# Side-chain requirements of a minibinder against a phosphotyrosine phosphatase

The target is isoform 2 of low molecular weight phosphotyrosine protein phosphatase.

Target sequence: MAEVGSKSVLFVCLGNICRSPIAEAVFRKLVTDENVSDNWAIDSSAVSDWNVGRPPDPRAVNCLRNHGISTAHKARQITREDFATFDYILCMDESNLRDLNRKSNQVKNCKAKIELLGSYDPQKQLIIEDPYYGNDSDFEVVYQQCLRCCKAFLEKTH

Starting minibinder sequence: DAYDDFSELEKANFEHFFEQMRWSARGSLTPRQRRLLLLLEANLPRLYREARRAGVSPRAFLRAMDRVLEAILAAQ

Computed backbone of the complex, before any changes:
Amino acid sequence: MAEVGSKSVLFVCLGNICRSPIAEAVFRKLVTDENVSDNWAIDSSAVSDWNVGRPPDPRAVNCLRNHGISTAHKARQITREDFATFDYILCMDESNLRDLNRKSNQVKNCKAKIELLGSYDPQKQLIIEDPYYGNDSDFEVVYQQCLRCCKAFLEKTH
Amino acid sequence: DAYDDFSELEKANFEHFFEQMRWSARGSLTPRQRRLLLLLEANLPRLYREARRAGVSPRAFLRAMDRVLEAILAAQ
């Protein structure tokens, strides 16, 4: 799903229920607020198949709702086609990055730039830690990191 | 109770792991996979206490258990 002159981004974490759904929802809100949503294809996915079909973690949904953001995402695993169709694949931690680089080397037509989302953080918090075994405050930290990073990413790429 | 010496956060984290386990196992399981999952579930509190005594953080322990779960589900 790409129009002439449009860009595409896929946010990726291990399970696609905590971190990448937050990043996806935040970025979608940012492009909508900037009136550039028609220029972007936005999605999120998982390295693992652990949660395929699952909605985001209720704690992630609550965190987003507290910031006026909704999501209807269902977890899916990254596919070989994703590497050929997305301009950017932005992941959360070093384990994600290693797994994605390994998977990308197994496809012939990888066009995606695979980067840590945290590499865009003006505050230099490179790693967006998995909040799954944490509490609501850990989800808020993820949200704030995603907000800073997505703002910087949008500024750099539009 | 098996969990009476755990903090509220530790209890919640175990529930998150068990929820992950149940979701991951929602499809068909071989008898071996089922038996291994039951053994993991039965022994998790004891293994955690041993890991805690050894200085392993709750998050590191449960991430290791996620890898064990993955291995069980990949076993034939």

Every structure and binding effect described here is computed rather than measured.

## Around the target's aromatic loop residues

His16Leu, a swap in the binder's first helix, ranks far below the starting design. The histidine lies against target Arg59, Tyr132 and Tyr133, and hydrogen-bonds to the arginine through its side chain and to Tyr132 through its backbone. With leucine, the binder cannot be placed reliably. The site probably needs a ring that is both flat and polar, and leucine offers neither property. The start remains the running best.

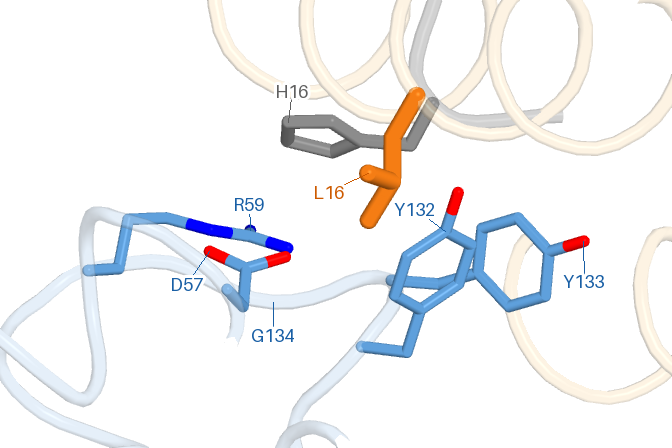
His16Leu is overlaid on the earlier pose, with the old side chain in gray, the new one in orange, and target residues including Arg59, Tyr132 and Tyr133 in blue. Dashes in these pictures mark polar contacts in a single prediction; the text goes by what most predictions agree on, which may be fewer bonds.

In the third helix, Leu62Lys is predicted to bind far more weakly than the start. Leucine gives target Tyr133 a nonpolar surface to rest against, whereas the lysine variant has no dependable binding mode. The cost of partly burying a charge beside the ring is a plausible cause.

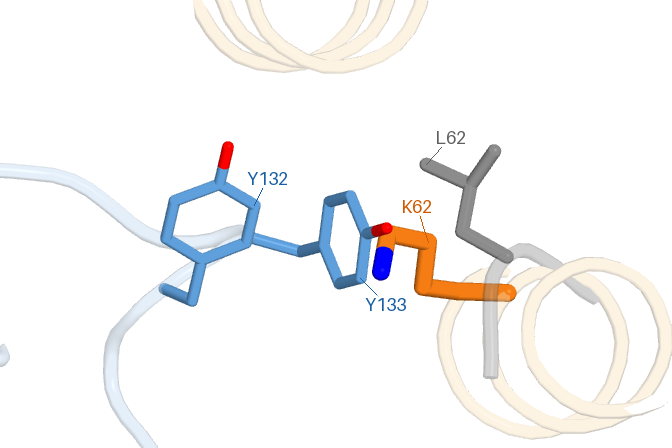
Leu62Lys is superimposed on the earlier pose beside target Tyr132 and Tyr133.

Glu70Met, farther along that helix, also ranks far lower than the start. The glutamate touches target Trp50, and its replacement leaves the arrangement of the complex uncertain. Methionine is usually a good neighbour for tryptophan, so this contact does not explain the result.

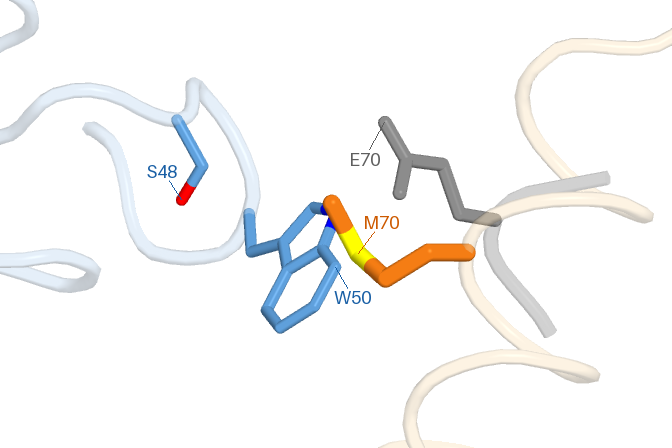
Glu70Met is laid onto the earlier pose near target Ser48 and Trp50.

The third-helix swap Arg63Lys ranks lower than the start, though less severely. Arginine forms a salt bridge with target Asp130 while leaning on Tyr133, and the lysine variant has no well-defined position on the target. Since the charge is conserved, the difference may lie in arginine's reach and its planar guanidinium group, which suits both a carboxylate and an aromatic ring.

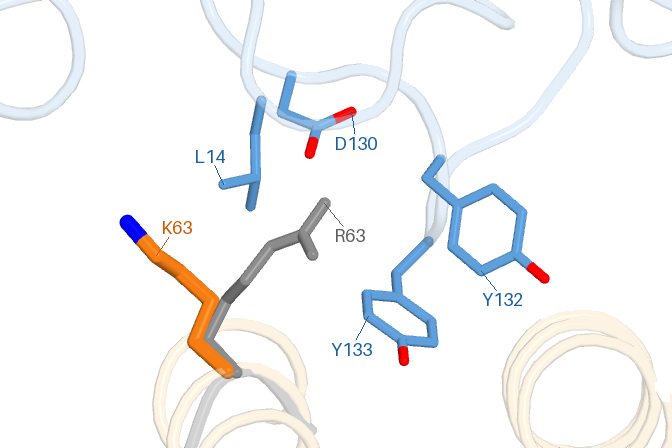
Arg63Lys is shown in the earlier pose with target Asp130, Tyr132 and Tyr133.

## The target loop from Trp50 to Arg54

Gln20Met, in the first helix, is predicted to bind more tightly than the start. Glutamine hydrogen-bonds to target Asn51 and touches Tyr132. Methionine gives up the hydrogen bond but meets both Tyr132 and Trp50, and binder Ser24 now reaches Trp50 as well. A flexible nonpolar chain seems to suit these aromatic surroundings better than an amide does. The swap is kept, and this variant becomes the running best.

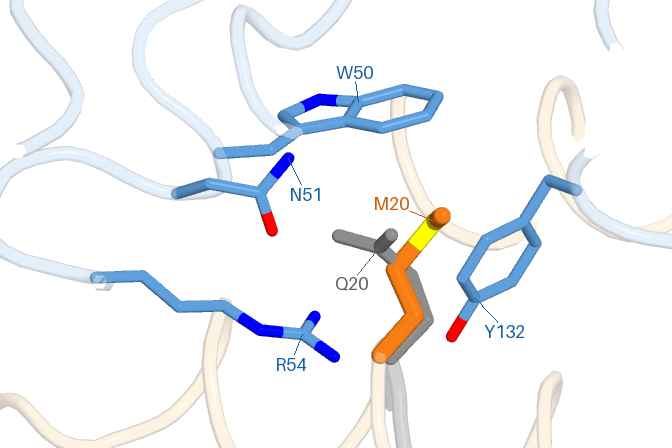
Gln20Met is shown among target Trp50, Asn51, Arg54 and Tyr132.

One helical turn away, Trp23Leu is predicted to destabilize the complex greatly. In the running best, the tryptophan spreads across target Asn51, Gly53 and Arg54 and hydrogen-bonds to the backbone of Asn51. No convincing placement emerges with leucine, which presumably covers too little of the loop and has no side-chain donor for its backbone.

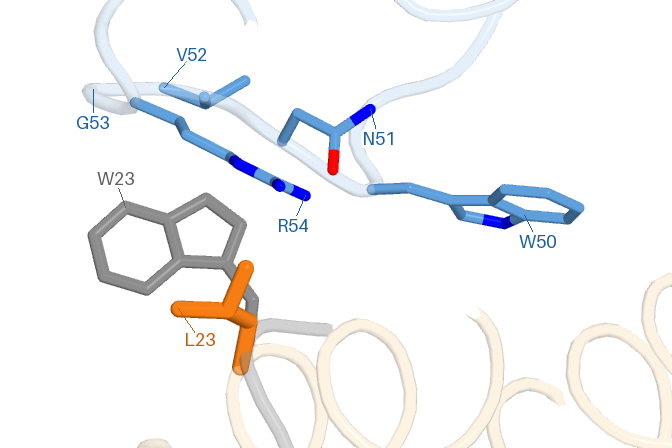
Trp23Leu is overlaid on the earlier pose along target residues Trp50 to Arg54.

Arg26Val, in the binder loop after the first helix, falls far below the running best. Arginine reaches the backbone of target Val52 with a hydrogen bond. A short, nonpolar valine cannot do this, which may be why the variant's position on the target becomes uncertain.

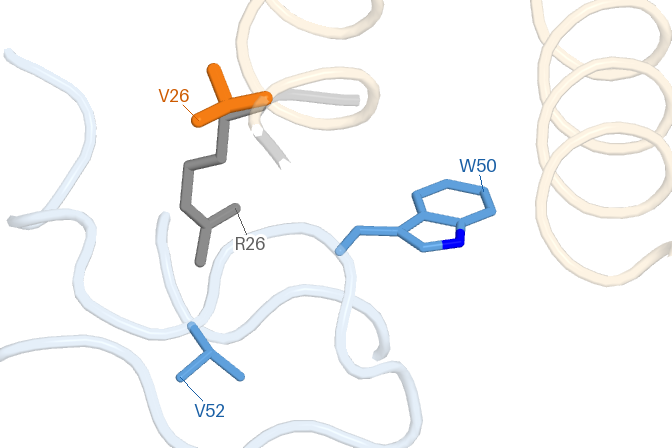
Arg26Val is set in the earlier pose beside target Trp50 and Val52.

## The surfaces flanking target Tyr133

The first-helix variant Asn13Tyr is predicted to bind much more weakly than the running best. Asparagine sits against target Tyr133 and hydrogen-bonds to its backbone, while tyrosine yields no reliable model of the complex. The large ring probably cannot reproduce the close approach of a small amide.

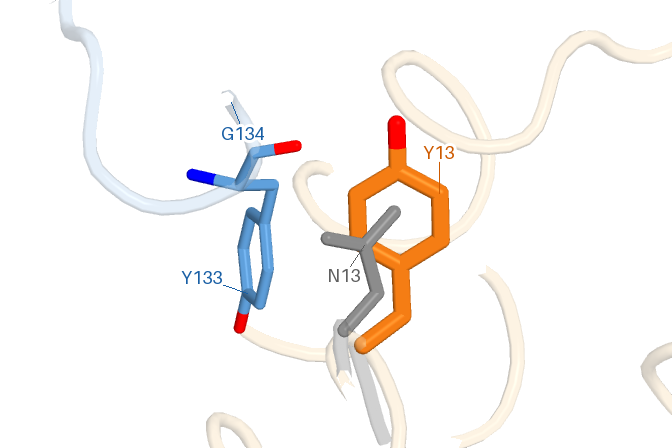
Asn13Tyr is superimposed on the earlier pose next to target Tyr133 and Gly134.

His16Tyr likewise ranks far lower than the running best. Histidine's fit against target Arg59, Tyr132 and Tyr133 gives way to a poorly defined complex. Tyrosine is aromatic and can form hydrogen bonds, so this result, together with the leucine variant, suggests that the particular size and bonding geometry of the imidazole matter.

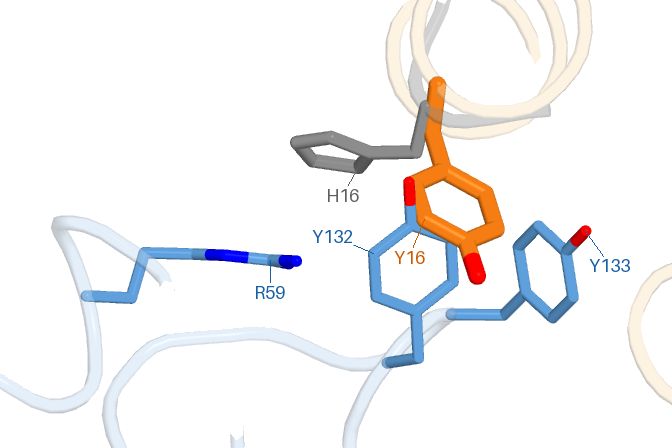
His16Tyr appears in the earlier pose with target Arg59, Tyr132 and Tyr133.

A large destabilization is predicted for Arg59Asn in the binder's third helix. In the running best, this arginine hydrogen-bonds to the backbone of target Asp130 and lies against Tyr133, although in the start it pairs with target Asp138. The asparagine variant finds no clear binding mode, perhaps because a short, neutral side chain can serve in neither arrangement.

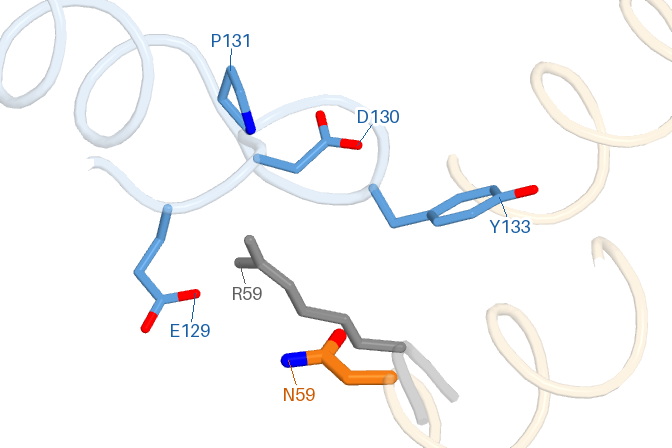
Binder Arg59Asn is laid onto the earlier pose near target Glu129, Asp130, Pro131 and Tyr133.

Leu62Ile ranks lower than the running best. The binder adopts a different pose, in which isoleucine has no persistent contact with the target to replace leucine's contact with Tyr133. The two side chains are nonpolar isomers, so shape appears to matter here in addition to the absence of charge. The running best still carries only Gln20Met.

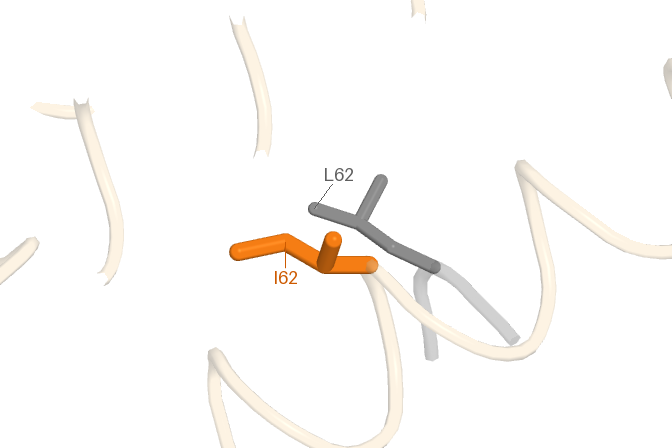
Leu62Ile is shown with the old binder laid onto the new pose, where no target residue is near enough to be drawn.

## The side chains facing target Trp50

Ser24Arg, in the first helix, ranks higher than the running best. Both serine and arginine touch target Trp50, while binder Glu70 loses its contact with that ring in this model. Arginine may offer the indole a broader surface or a cation–π interaction, though the contacts establish neither. The swap joins Gln20Met in the new running best.

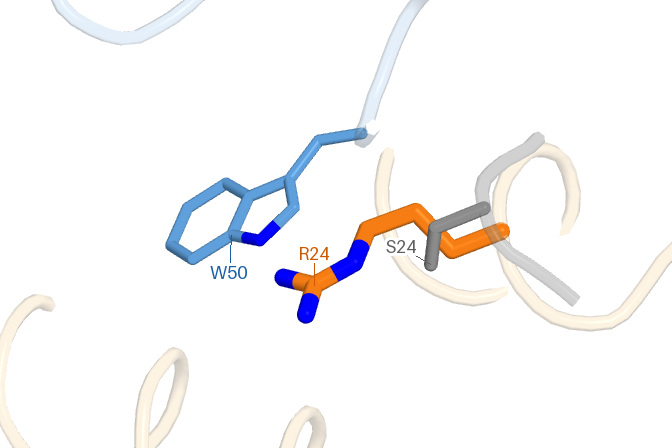
Ser24Arg is shown beside target Trp50.

Asp66Pro, in the third helix, is predicted to bind far more weakly than this running best. Aspartate touches target Trp50 and Tyr133 and hydrogen-bonds to the tyrosine, linking the two target loops. With proline, the binder cannot be positioned with any certainty. Proline removes the polar group and also tends to distort a helix, and either effect could be responsible.

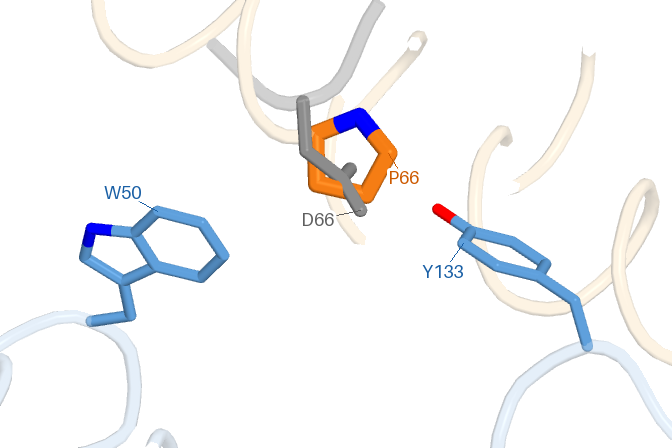
Asp66Pro is overlaid on the earlier pose with target Trp50 and Tyr133.

## The binder's first and third helices

Pro58Asn, early in the third helix, is predicted to stabilize the complex relative to the running best. Neither residue makes lasting contact with the target, so the interface does not explain the gain. An effect on the helix that presents binder Arg59, Leu62 and Arg63 is one possibility. The swap is carried forward with Gln20Met and Ser24Arg.

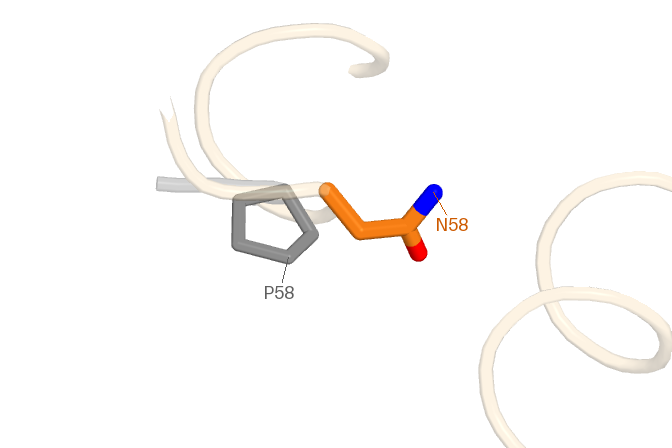
Pro58Asn is shown with no target residue close enough to be drawn.

Asn13Gln ranks far below the updated running best. Asparagine's hydrogen bond to the backbone of target Tyr133 gives way to a complex with no trustworthy pose, even though glutamine keeps the amide and adds only a methylene. As with tyrosine at this position, the likely difficulty is a side chain too long for the site.

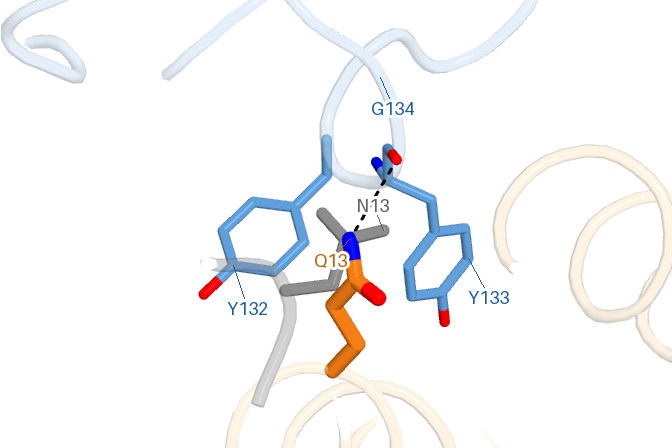
Asn13Gln is shown near target Tyr132, Tyr133 and Gly134.

With Leu62Met, predicted binding is much weaker than for the running best. Methionine keeps leucine's contact with target Tyr133, but the binder shifts. Its Asn13 loses the hydrogen bond to the Tyr133 backbone, and its His16 no longer touches or hydrogen-bonds to target Arg59. His16 instead gains a hydrogen bond to target Asp130 and a contact with Tyr133, and binder Glu19 meets target Trp50, apparently without making up the loss. Taken with lysine and isoleucine, this suggests that leucine's shape helps hold the rest of the interface in register.

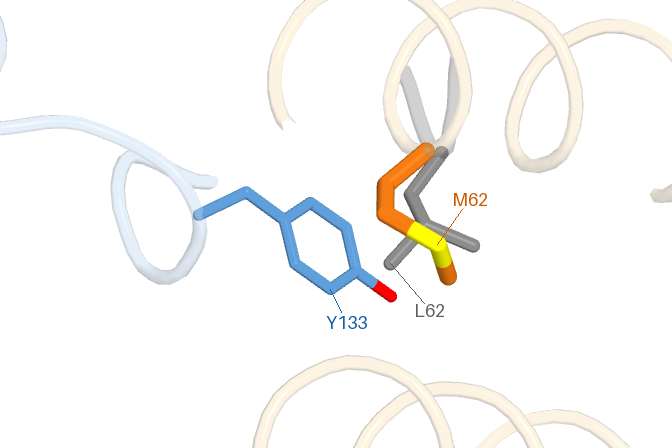
Leu62Met is shown beside target Tyr133, with the old binder laid onto the new pose.

## The interface as a whole

The best design of the series combines Gln20Met, Ser24Arg and Pro58Asn. It ranks far higher than the start, and its interface is modelled with confidence. In this model, binder Met20 rests against target Tyr132, while binder Arg24, Asp66 and Glu70 all touch target Trp50.

Best design sequence: DAYDDFSELEKANFEHFFEMMRWRARGSLTPRQRRLLLLLEANLPRLYREARRAGVSNRAFLRAMDRVLEAILAAQ

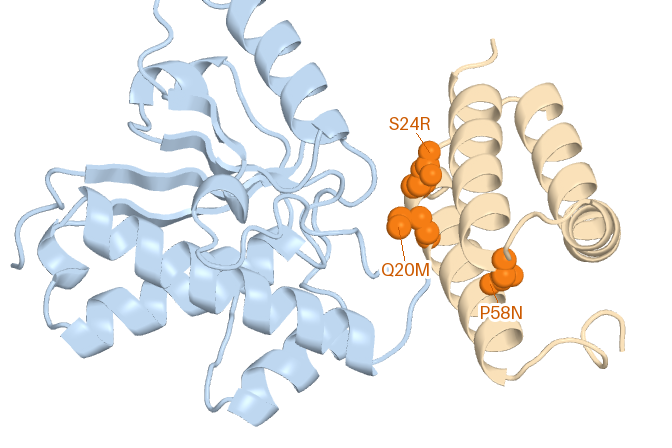
The whole final complex is shown with the target in pale blue, the binder in pale orange, and the side chains that differ from the start as orange spheres.

The predictions favor a binder that surrounds target Tyr133 with closely fitted side chains. From the first helix, these are a short amide at Asn13 for the target backbone and a compact polar ring at His16 for the neighbouring Tyr132 and Arg59. The third helix supplies the nonpolar shape of Leu62, a hydrogen bond from Asp66, and long arginines at 59 and 63 that reach toward target Asp138 and Asp130. Binder Phe17 also touches Tyr133, and binder Glu19 forms a salt bridge with target Arg54, but no variant tests either position.

Toward the target's Trp50 loop, the predictions favor a flexible nonpolar methionine at binder position 20, arginine at 24 and glutamate at 70, with the broad ring of Trp23 and the long chain of Arg26 hydrogen-bonding to the loop's backbone. Away from the contact surface, they prefer asparagine to proline at 58. They disfavor proline at 66, shorter replacements for the contacting arginines, and nonpolar swaps that remove hydrogen bonds to the target backbone. Chemical similarity is little protection around target Tyr133, where even glutamine at binder position 13, isoleucine or methionine at 62, and lysine at 63 are predicted to weaken binding.